# Mutations in a minibinder against a Bifidobacterium myosotis leucine rich repeat variant

The starting design was a helical minibinder of 63 residues, and it had no reliable modelled position on its target, a leucine rich repeat variant from Bifidobacterium myosotis (possibly a single domain of the protein). Every structure and outcome here was computed, and none was confirmed by experiment. Each mutant was compared with its parent, the best design at the time.

Target sequence: MDDWYARLTALEGGDVGPTDAAFDRSGVVRARAASMPGLPRAVVARLADDPDVNVRCRVARRPDLSEAILDDLAWDESPAVRRVVAARTDLPARAVERLRCDVDADVLDAIGEPFRAAAIRALDVPVDPRAGERRWPF

Starting binder: MTEHDREKFDDNIDLLRIVKRIQGPEAAARLAERIRAHVRRLPEITPEEQEEALRRIDEVLAQ

This is the structural model for those sequences.
Amino acid sequence: MDDWYARLTALEGGDVGPTDAAFDRSGVVRARAASMPGLPRAVVARLADDPDVNVRCRVARRPDLSEAILDDLAWDESPAVRRVVAARTDLPARAVERLRCDVDADVLDAIGEPFRAAAIRALDVPVDPRAGERRWPF
Amino acid sequence: MTEHDREKFDDNIDLLRIVKRIQGPEAAARLAERIRAHVRRLPEITPEEQEEALRRIDEVLAQ
């Protein structure tokens, strides 16, 4: 049985440091570590590439991210991560350019592309059963 | 090698040192192979930069 709750409790109580917890087998423990101060930049970079989307979201909220990490997170496969990145005010130009061309409407809202966001949402209009079998492409 | 690639590589070298300390030499060797594979795929890396990058990985593992 994986006892991640005990390890999370140890982390929050200070018995385990966030650097060690960042290598935990549980994404719950790694996500908590990702939100804590005192992580080496190299460990933050590893957590930015974590398989667990919740870990990457926690990394995306950190105030101490390098431009390289921000740029990588702007290309994250998950729109949840990209939404967090798009809301930041410290993005490098490359990340801004990427996010302004996103396909996710909430990302587009966050990066200041409300007309593109509205256009994306308009294509999700419910299909009229009598309108035939096709929808016009975007 | 782009600035982005260099920063990412330097982070991976630091991570390799940390992994070796926390998880041991076998875990470090596995991570090193992943880093080497990435370095070999970099589109804007010169042969001289690649050789140096691979040497730096070997140095960490040897320590």
């Amino acid at each position: 049985m994986d006892d991640w709750y005990a390890r999370l409790t140890a982390l929050e109580g200070g018995d385990v440091g966030p650097t060690d917890a960042a290598f935990d087998r549980s994404g719950v423990v790694r996500a908590r570590a990702a939100s804590m101060p005192g992580l080496p930049r190299a460990v933050v970079a590893r957590l930015a590439d974590d398989p667990d989307v919740n870990v990457r979201c926690r990394v995306a909220r950190r105030p101490d991210l390098s431009e390289a990490i921000l740029d990588d997170l702007a290309w994250d496969e998950s729109p949840a991560v990209r939404r967090v990145v798009a809301a930041r005010t410290d993005l490098p130009a490359r990340a801004v350019e990427r996010l302004r061309c996103d396909v996710d409407a909430d990302v587009l809202d966050a990066i200041g592309e409300p007309f593109r966001a509205a256009a994306i949402r308009a294509l999700d209009v419910p299909v009229d059963p009598r309108a035939g079998e096709r929808r016009w492409p975007f | 090698m782009t600035e982005h690639d260099r920063e990412k590589f330097d982070d991976n070298i630091d991570l390799l040192r940390i992994v070796k300390r926390i998880q041991g030499p076998e875990a470090a060797a596995r991570l090193a192979e992943r880093i080497r594979a990435h370095v070999r795929r970099l589109p804007e890396i010169t042969p001289e930069e690649q050789e140096e990058a691979l040497r730096r990985i070997d140095e960490v593992l040897a320590q």

## I to F at position 18

This mutation put an aromatic ring in the binder's first helix. With the parent's placement uncertain, I18 had no known target partner. The mutant's predicted affinity sank below the parent's. It found no settled position either, so no contact explained the decline, and I18 stayed.

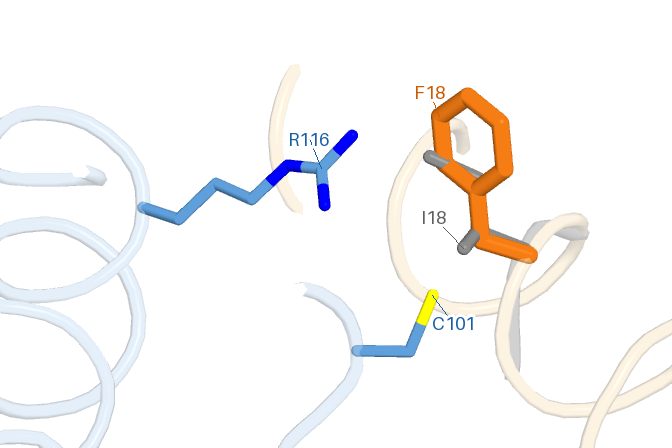
I to F at position 18 near target C101 and R116, with the old binder laid onto the new pose, the old side chain gray, the new one orange and target residues blue. Here and below, any dashes link polar atoms that lie close in one sampled model; only those that persist from model to model count as bonds in the text.

## Q to E at position 23

Binder Q23, also in the first helix and without assignable contacts, was exchanged for an acid of similar shape. Checked in silico, this looked like a downgrade. The binder still could not be placed reliably, leaving the cost of the added charge unexplained, and the mutation was dropped.

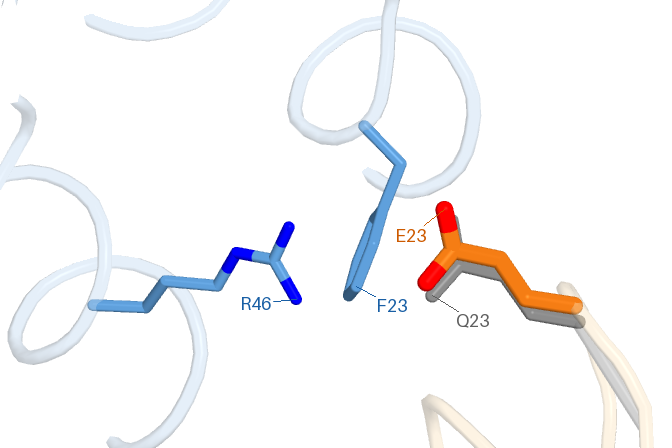
Q to E at position 23, with target F23 and R46.

## D to K at position 11 and Q to K at position 23

Two lysines entered the first helix, replacing an acid and an amide whose partners were unknown. The pair was predicted to make a looser binder than the parent. No dependable complex emerged, neither lysine could be singled out as the cause, and both were discarded.

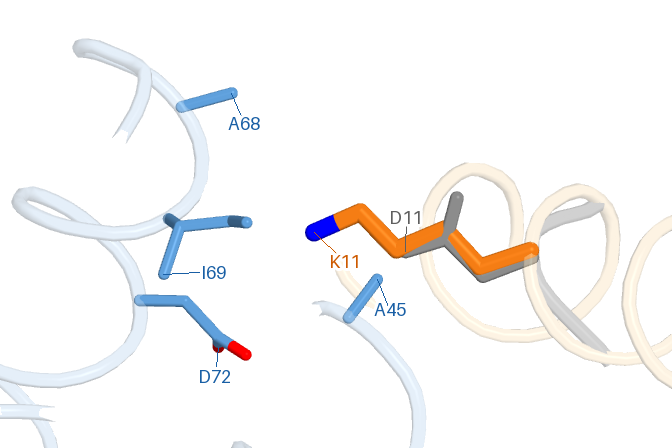
D to K at position 11 near target A45, A68, I69 and D72, with the old binder laid onto the new pose.

## D to P at position 11 and L to I at position 15

Binder D11 and L15 lay one helical turn apart, neither with established contacts. Under the two mutations, modelled binding was worse, and the placement remained uncertain. Proline disrupts helices and isoleucine suits them less well than leucine, so either might have contributed. The starting design remained the parent.

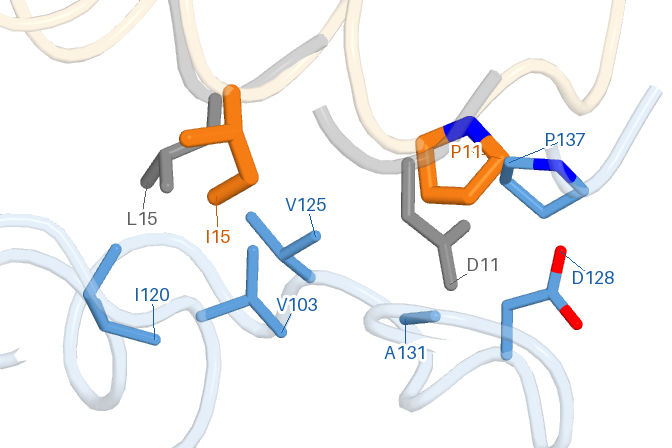
D to P at position 11 and L to I at position 15, with the old binder laid onto the new pose and target V103, I120, V125, D128, A131 and P137 drawn.

## N to S at position 12

This mutation shortened a polar side chain in the first helix, where N12 had no identifiable partner. The mutant's predicted affinity rose above the parent's. The binder now took up a defined position, with S12 just grazing W136 and F138 in a loop at the target's C-terminal end. Such light contact suggested that serine helped mainly by leaving room for those rings. This mutant became the parent.

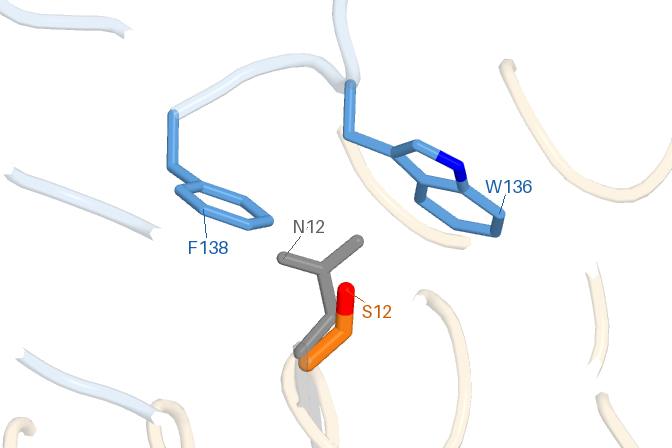
N to S at position 12, with target W136 and F138.

## S to L at position 12

A larger, hydrophobic residue replaced the serine that brushed target W136 and F138. In silico, this looked like a large downgrade, and the defined placement was lost. Although leucine often packs well against aromatic rings, serine had now outperformed both larger residues, which pointed to a shortage of space. S12 was kept.

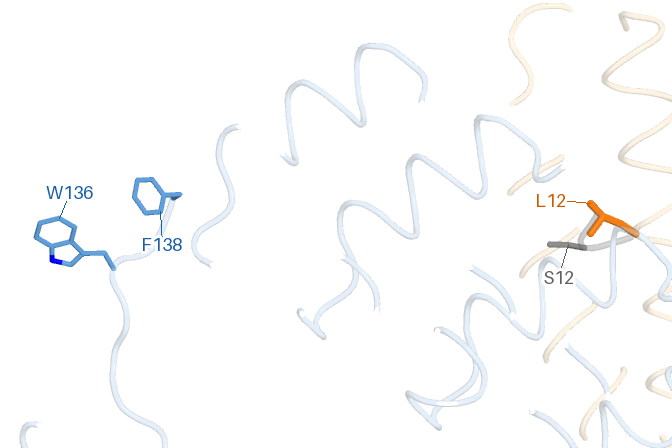
S to L at position 12, with target W136 and F138.

## R to Y at position 34

R34, in the binder's second helix, rested against target P137 in the same terminal loop. Tyrosine was predicted to make a far looser binder, and the complex became uncertain. Aromatic rings can stack on proline, but this one apparently could not substitute for arginine's reach or charged tip. The mutation was dropped.

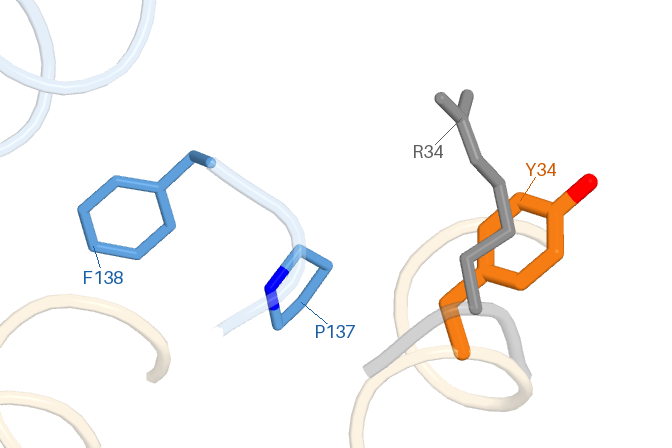
R to Y at position 34, with target P137 and F138.

## R to M at position 34

Methionine offered a flexible, uncharged chain in place of the arginine lying against target P137. Under this mutation, computed binding was worse, again without a reliable placement. Taken with the tyrosine result, this suggested that packing alone was insufficient and that arginine's charge or hydrogen bonding mattered. R34 stayed.

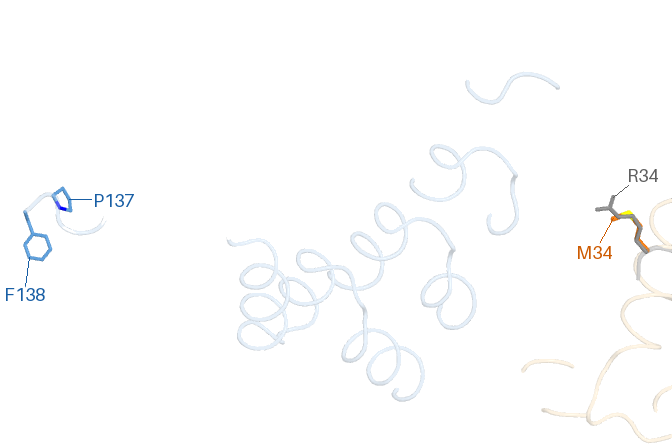
R to M at position 34, with target P137 and F138.

## E to D at position 3 and F to L at position 9

Both mutations reduced side chains in the first helix. Binder E3 had no consistent target contact, while F9 lay against target W136. The double mutant's predicted affinity climbed above the parent's.

Neither D3 nor L9 touched the target consistently, and binder E7 lost its salt bridge to target R41. These contacts did not explain the gain, nor could it be assigned to one mutation. Both were carried into the new parent.

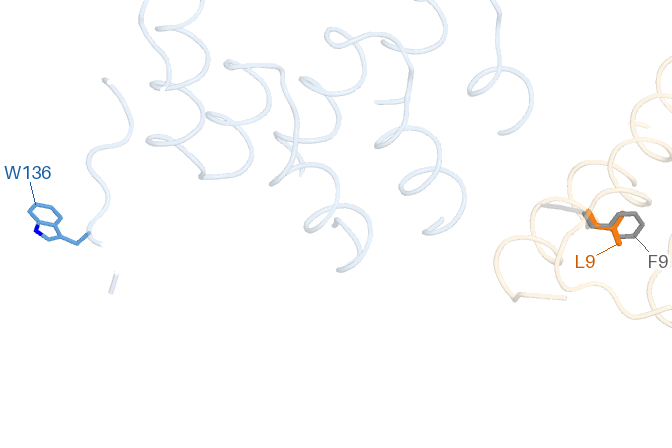
F to L at position 9, with target W136.

## I to L at position 35

In the second helix, I35 made no persistent contact with the target. Checked in silico, its replacement by leucine looked like a wash. L35 reached target W136 and binder E7 regained its salt bridge to target R41, while binder D11 lost its packing against target A42. The gains and loss may have offset one another, and the parent was retained.

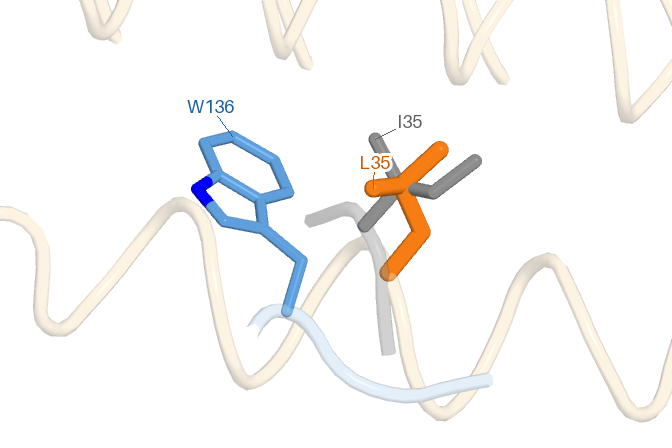
I to L at position 35, with target W136.

## D to A at position 11

Binder D11 formed a salt bridge with target R41 and sat against A42 and A45 on the same target helix. Alanine was predicted to loosen binding greatly. The mutant had no dependable placement, consistent with the loss of an anchoring charge pair that a methyl group could not supply. D11 was kept.

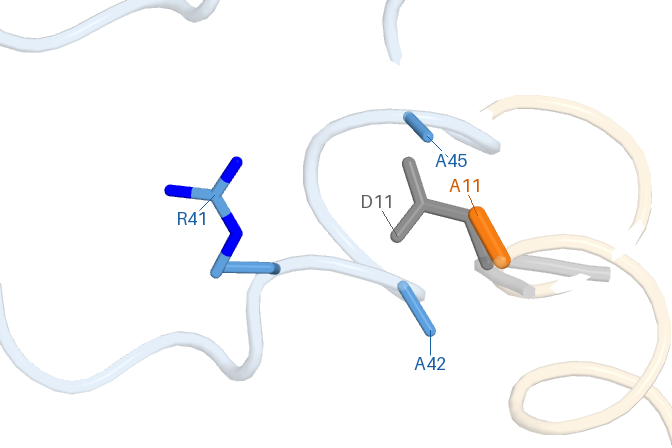
D to A at position 11, with target R41, A42 and A45.

## D to N at position 14

This mutation removed a charge from the first helix with little change in shape, at a residue that only skimmed target A42. Modelled binding was essentially unaffected. N14 made the same faint contact, suggesting that the charge mattered little at this edge of the interface. The parent kept D14.

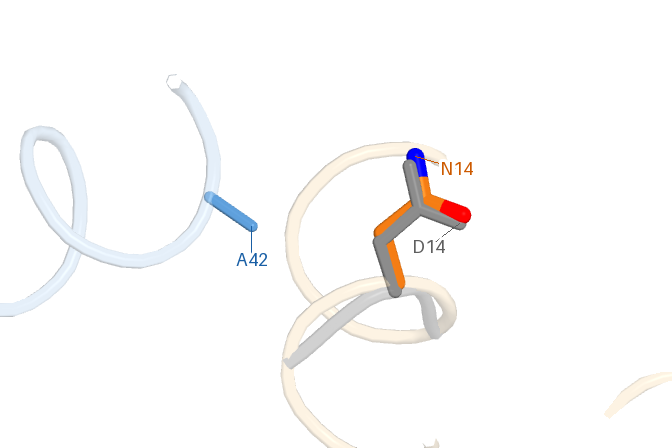
D to N at position 14, with target A42.

## D to M at position 14

The same aspartate, in marginal contact with target A42, was replaced by a longer, nonpolar residue. The mutant's predicted affinity fell below the parent's. M14 packed more fully against A42, so the extra contact did not account for the result. A short polar residue seemed to suit this position better, and methionine was dropped.

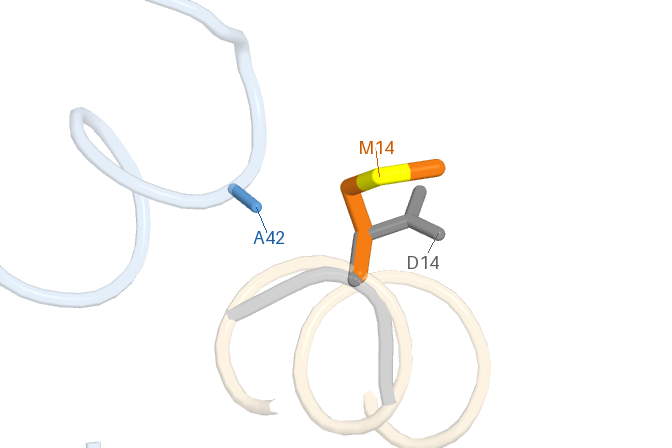
D to M at position 14, with target A42.

## E to M at position 7 and L to R at position 15

Binder E7 lay against target R41 and A68 and hydrogen bonded to S66. Binder L15 nestled among target F23, A42 and R46. In silico, mutating both looked like a severe downgrade, and the binder lost its defined position.

Methionine removed a polar partner for the target's S66, while arginine brought positive charge into a largely nonpolar patch beside its R46. Either could have been responsible, and neither was kept.

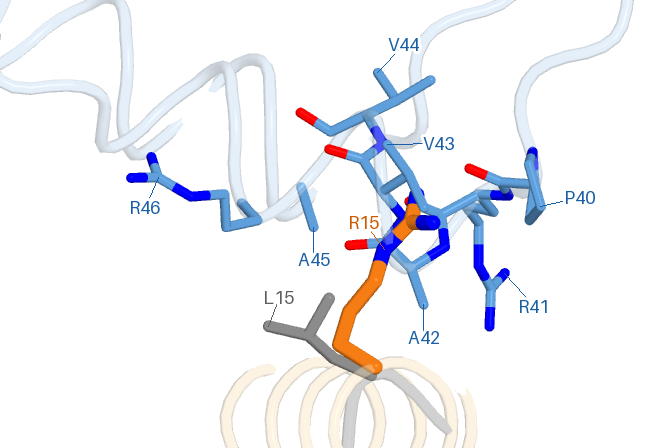
L to R at position 15 near target residues P40 through R46, with the mutant laid onto the earlier design's pose.

## L to E at position 15 and V to I at position 19

Binder L15 touched target F23, A42 and R46, and binder V19, a turn further along, shared F23. The two mutations together were predicted to make a looser binder.

E15 still packed against F23 and R46 and formed a salt bridge with R46, but it lost A42. Binder I19 stayed on F23, while binder I18 lost contact with target V43. The new charge pair may not have repaid the lost hydrophobic packing, although the two mutations' effects could not be separated. Both were discarded.

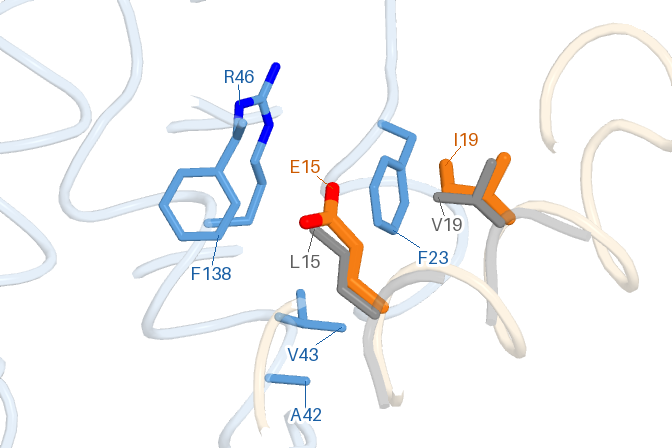
L to E at position 15 and V to I at position 19, with target F23, A42, V43, R46 and F138.

## H to Y at position 4 and L to D at position 15

Near the start of the first helix, H4 rested on target A68 and hydrogen bonded to both its backbone and target D72. Binder L15 occupied the patch formed by target F23, A42 and R46. Under the two mutations, computed binding was far worse, with no reliable placement.

Tyrosine may have been unable to reproduce histidine's hydrogen bonds, and aspartate offered little nonpolar surface. Their separate costs were unknown, and the parent stood.

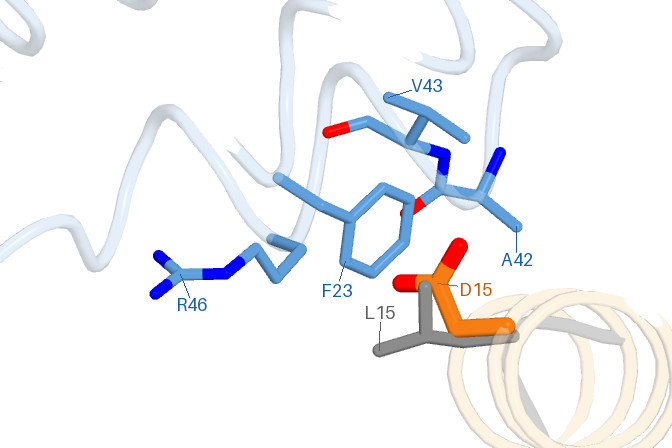
L to D at position 15 near target F23, A42, V43 and R46, with the mutant laid onto the earlier design's pose.

## D to E at position 11

This mutation kept the charge and added one methylene to the residue that paired with target R41 and lay against A42 and A45. The mutant's predicted affinity dropped far below the parent's, and its position became uncertain. Alongside the alanine result, this implied a need for both the charge and aspartate's short reach, perhaps because the helices approached too closely for glutamate. D11 stayed.

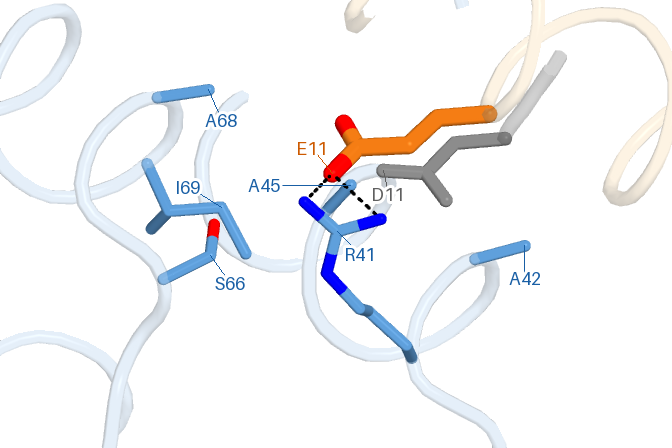
D to E at position 11, with target R41, A42, A45, S66, A68 and I69.

## K to R at position 8

Binder K8, in the first helix, made a salt bridge with target D72. Checked in silico, arginine there looked like a large upgrade. R8 paired with both D49 and D72, on separate target helices, and packed against target A68, I69 and W136. Its broad, flat guanidinium group probably let it span two acids where lysine had reached one.

Elsewhere, binder H4 gained packing against target D72, and binder S12 settled against target F138. Binder E7 traded its packing on target R41 for a salt bridge, while binder D11 lost contact with target A42. This mutant became the parent.

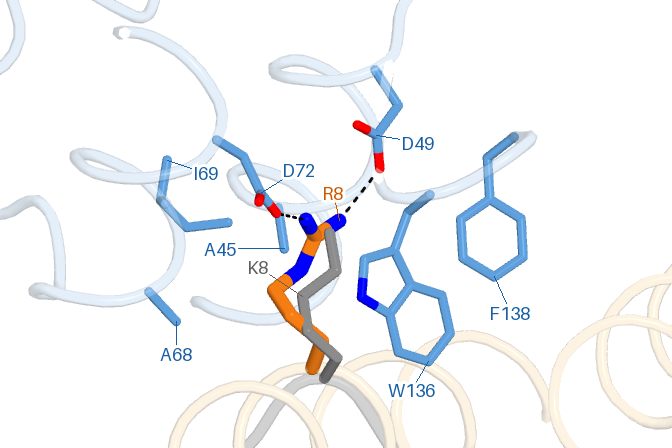
K to R at position 8, with target A45, D49, A68, I69, D72, W136 and F138.

## L to D at position 15

In the new parent, L15 packed against target F23, A42, V43 and R46. Aspartate, introduced alone this time, was predicted to make a far looser binder, and the complex no longer had a dependable arrangement. A short, charged side chain probably could not cover this mostly hydrophobic patch, even with R46 available as a partner. L15 was kept.

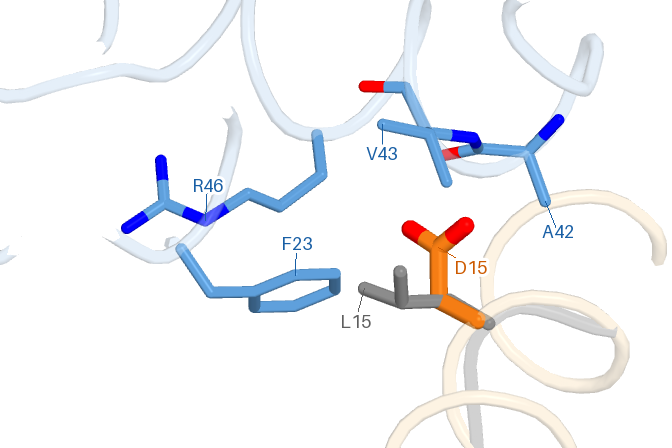
L to D at position 15 near target F23, A42, V43 and R46, with the mutant laid onto the earlier design's pose.

## The best design and what the target favored

The best design carried four mutations: E to D at position 3, K to R at position 8, F to L at position 9 and N to S at position 12. It had a confidently modelled interface and was predicted to bind far better than the starting design.

Final binder: MTDHDRERLDDSIDLLRIVKRIQGPEAAARLAERIRAHVRRLPEITPEEQEEALRRIDEVLAQ

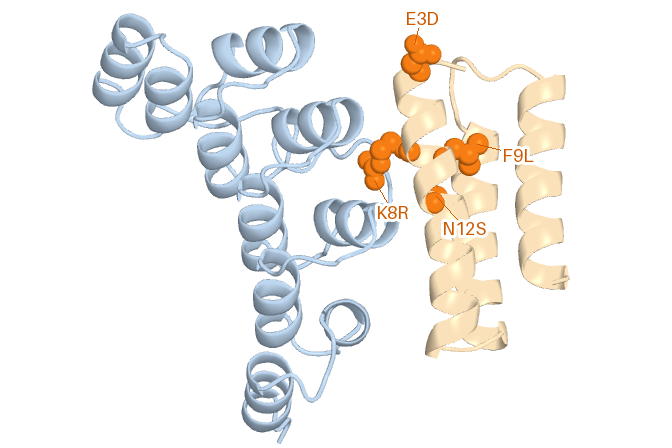
The whole final complex, with the target pale blue, the binder pale orange and the side chains that differ from the start shown as orange spheres.

The predictions favored a first helix that was polar at one end and hydrophobic at the other. At the polar end, the clearest preferences were arginine at position 8, spanning target D49 and D72, and aspartate at position 11, paired with target R41. Binder H4 hydrogen bonded to target D72 and the A68 backbone, and binder E7 also paired with R41, though neither was mutated alone.

At the hydrophobic end, leucine was favored at position 15, against target F23, A42, V43 and R46. Binder I18 covered target F23, P40 and V43, and binder V19 added to the packing on F23.

Against the target's terminal loop, the predictions favored a small serine at position 12, beside F138, and arginine at position 34, which in the final model hydrogen bonded to the backbone of P137. Binder L31 packed on target F138 and binder H38 on target W136 and P137, both untested by mutation.

The predictions argued against removing or lengthening the acid at binder position 11, adding bulk at 12, placing a charge at 15, or using an uncharged residue at 34. Position 14 tolerated asparagine but fared worse with methionine, and position 35 gained nothing from reaching target W136, so added contact alone was a poor guide to predicted binding.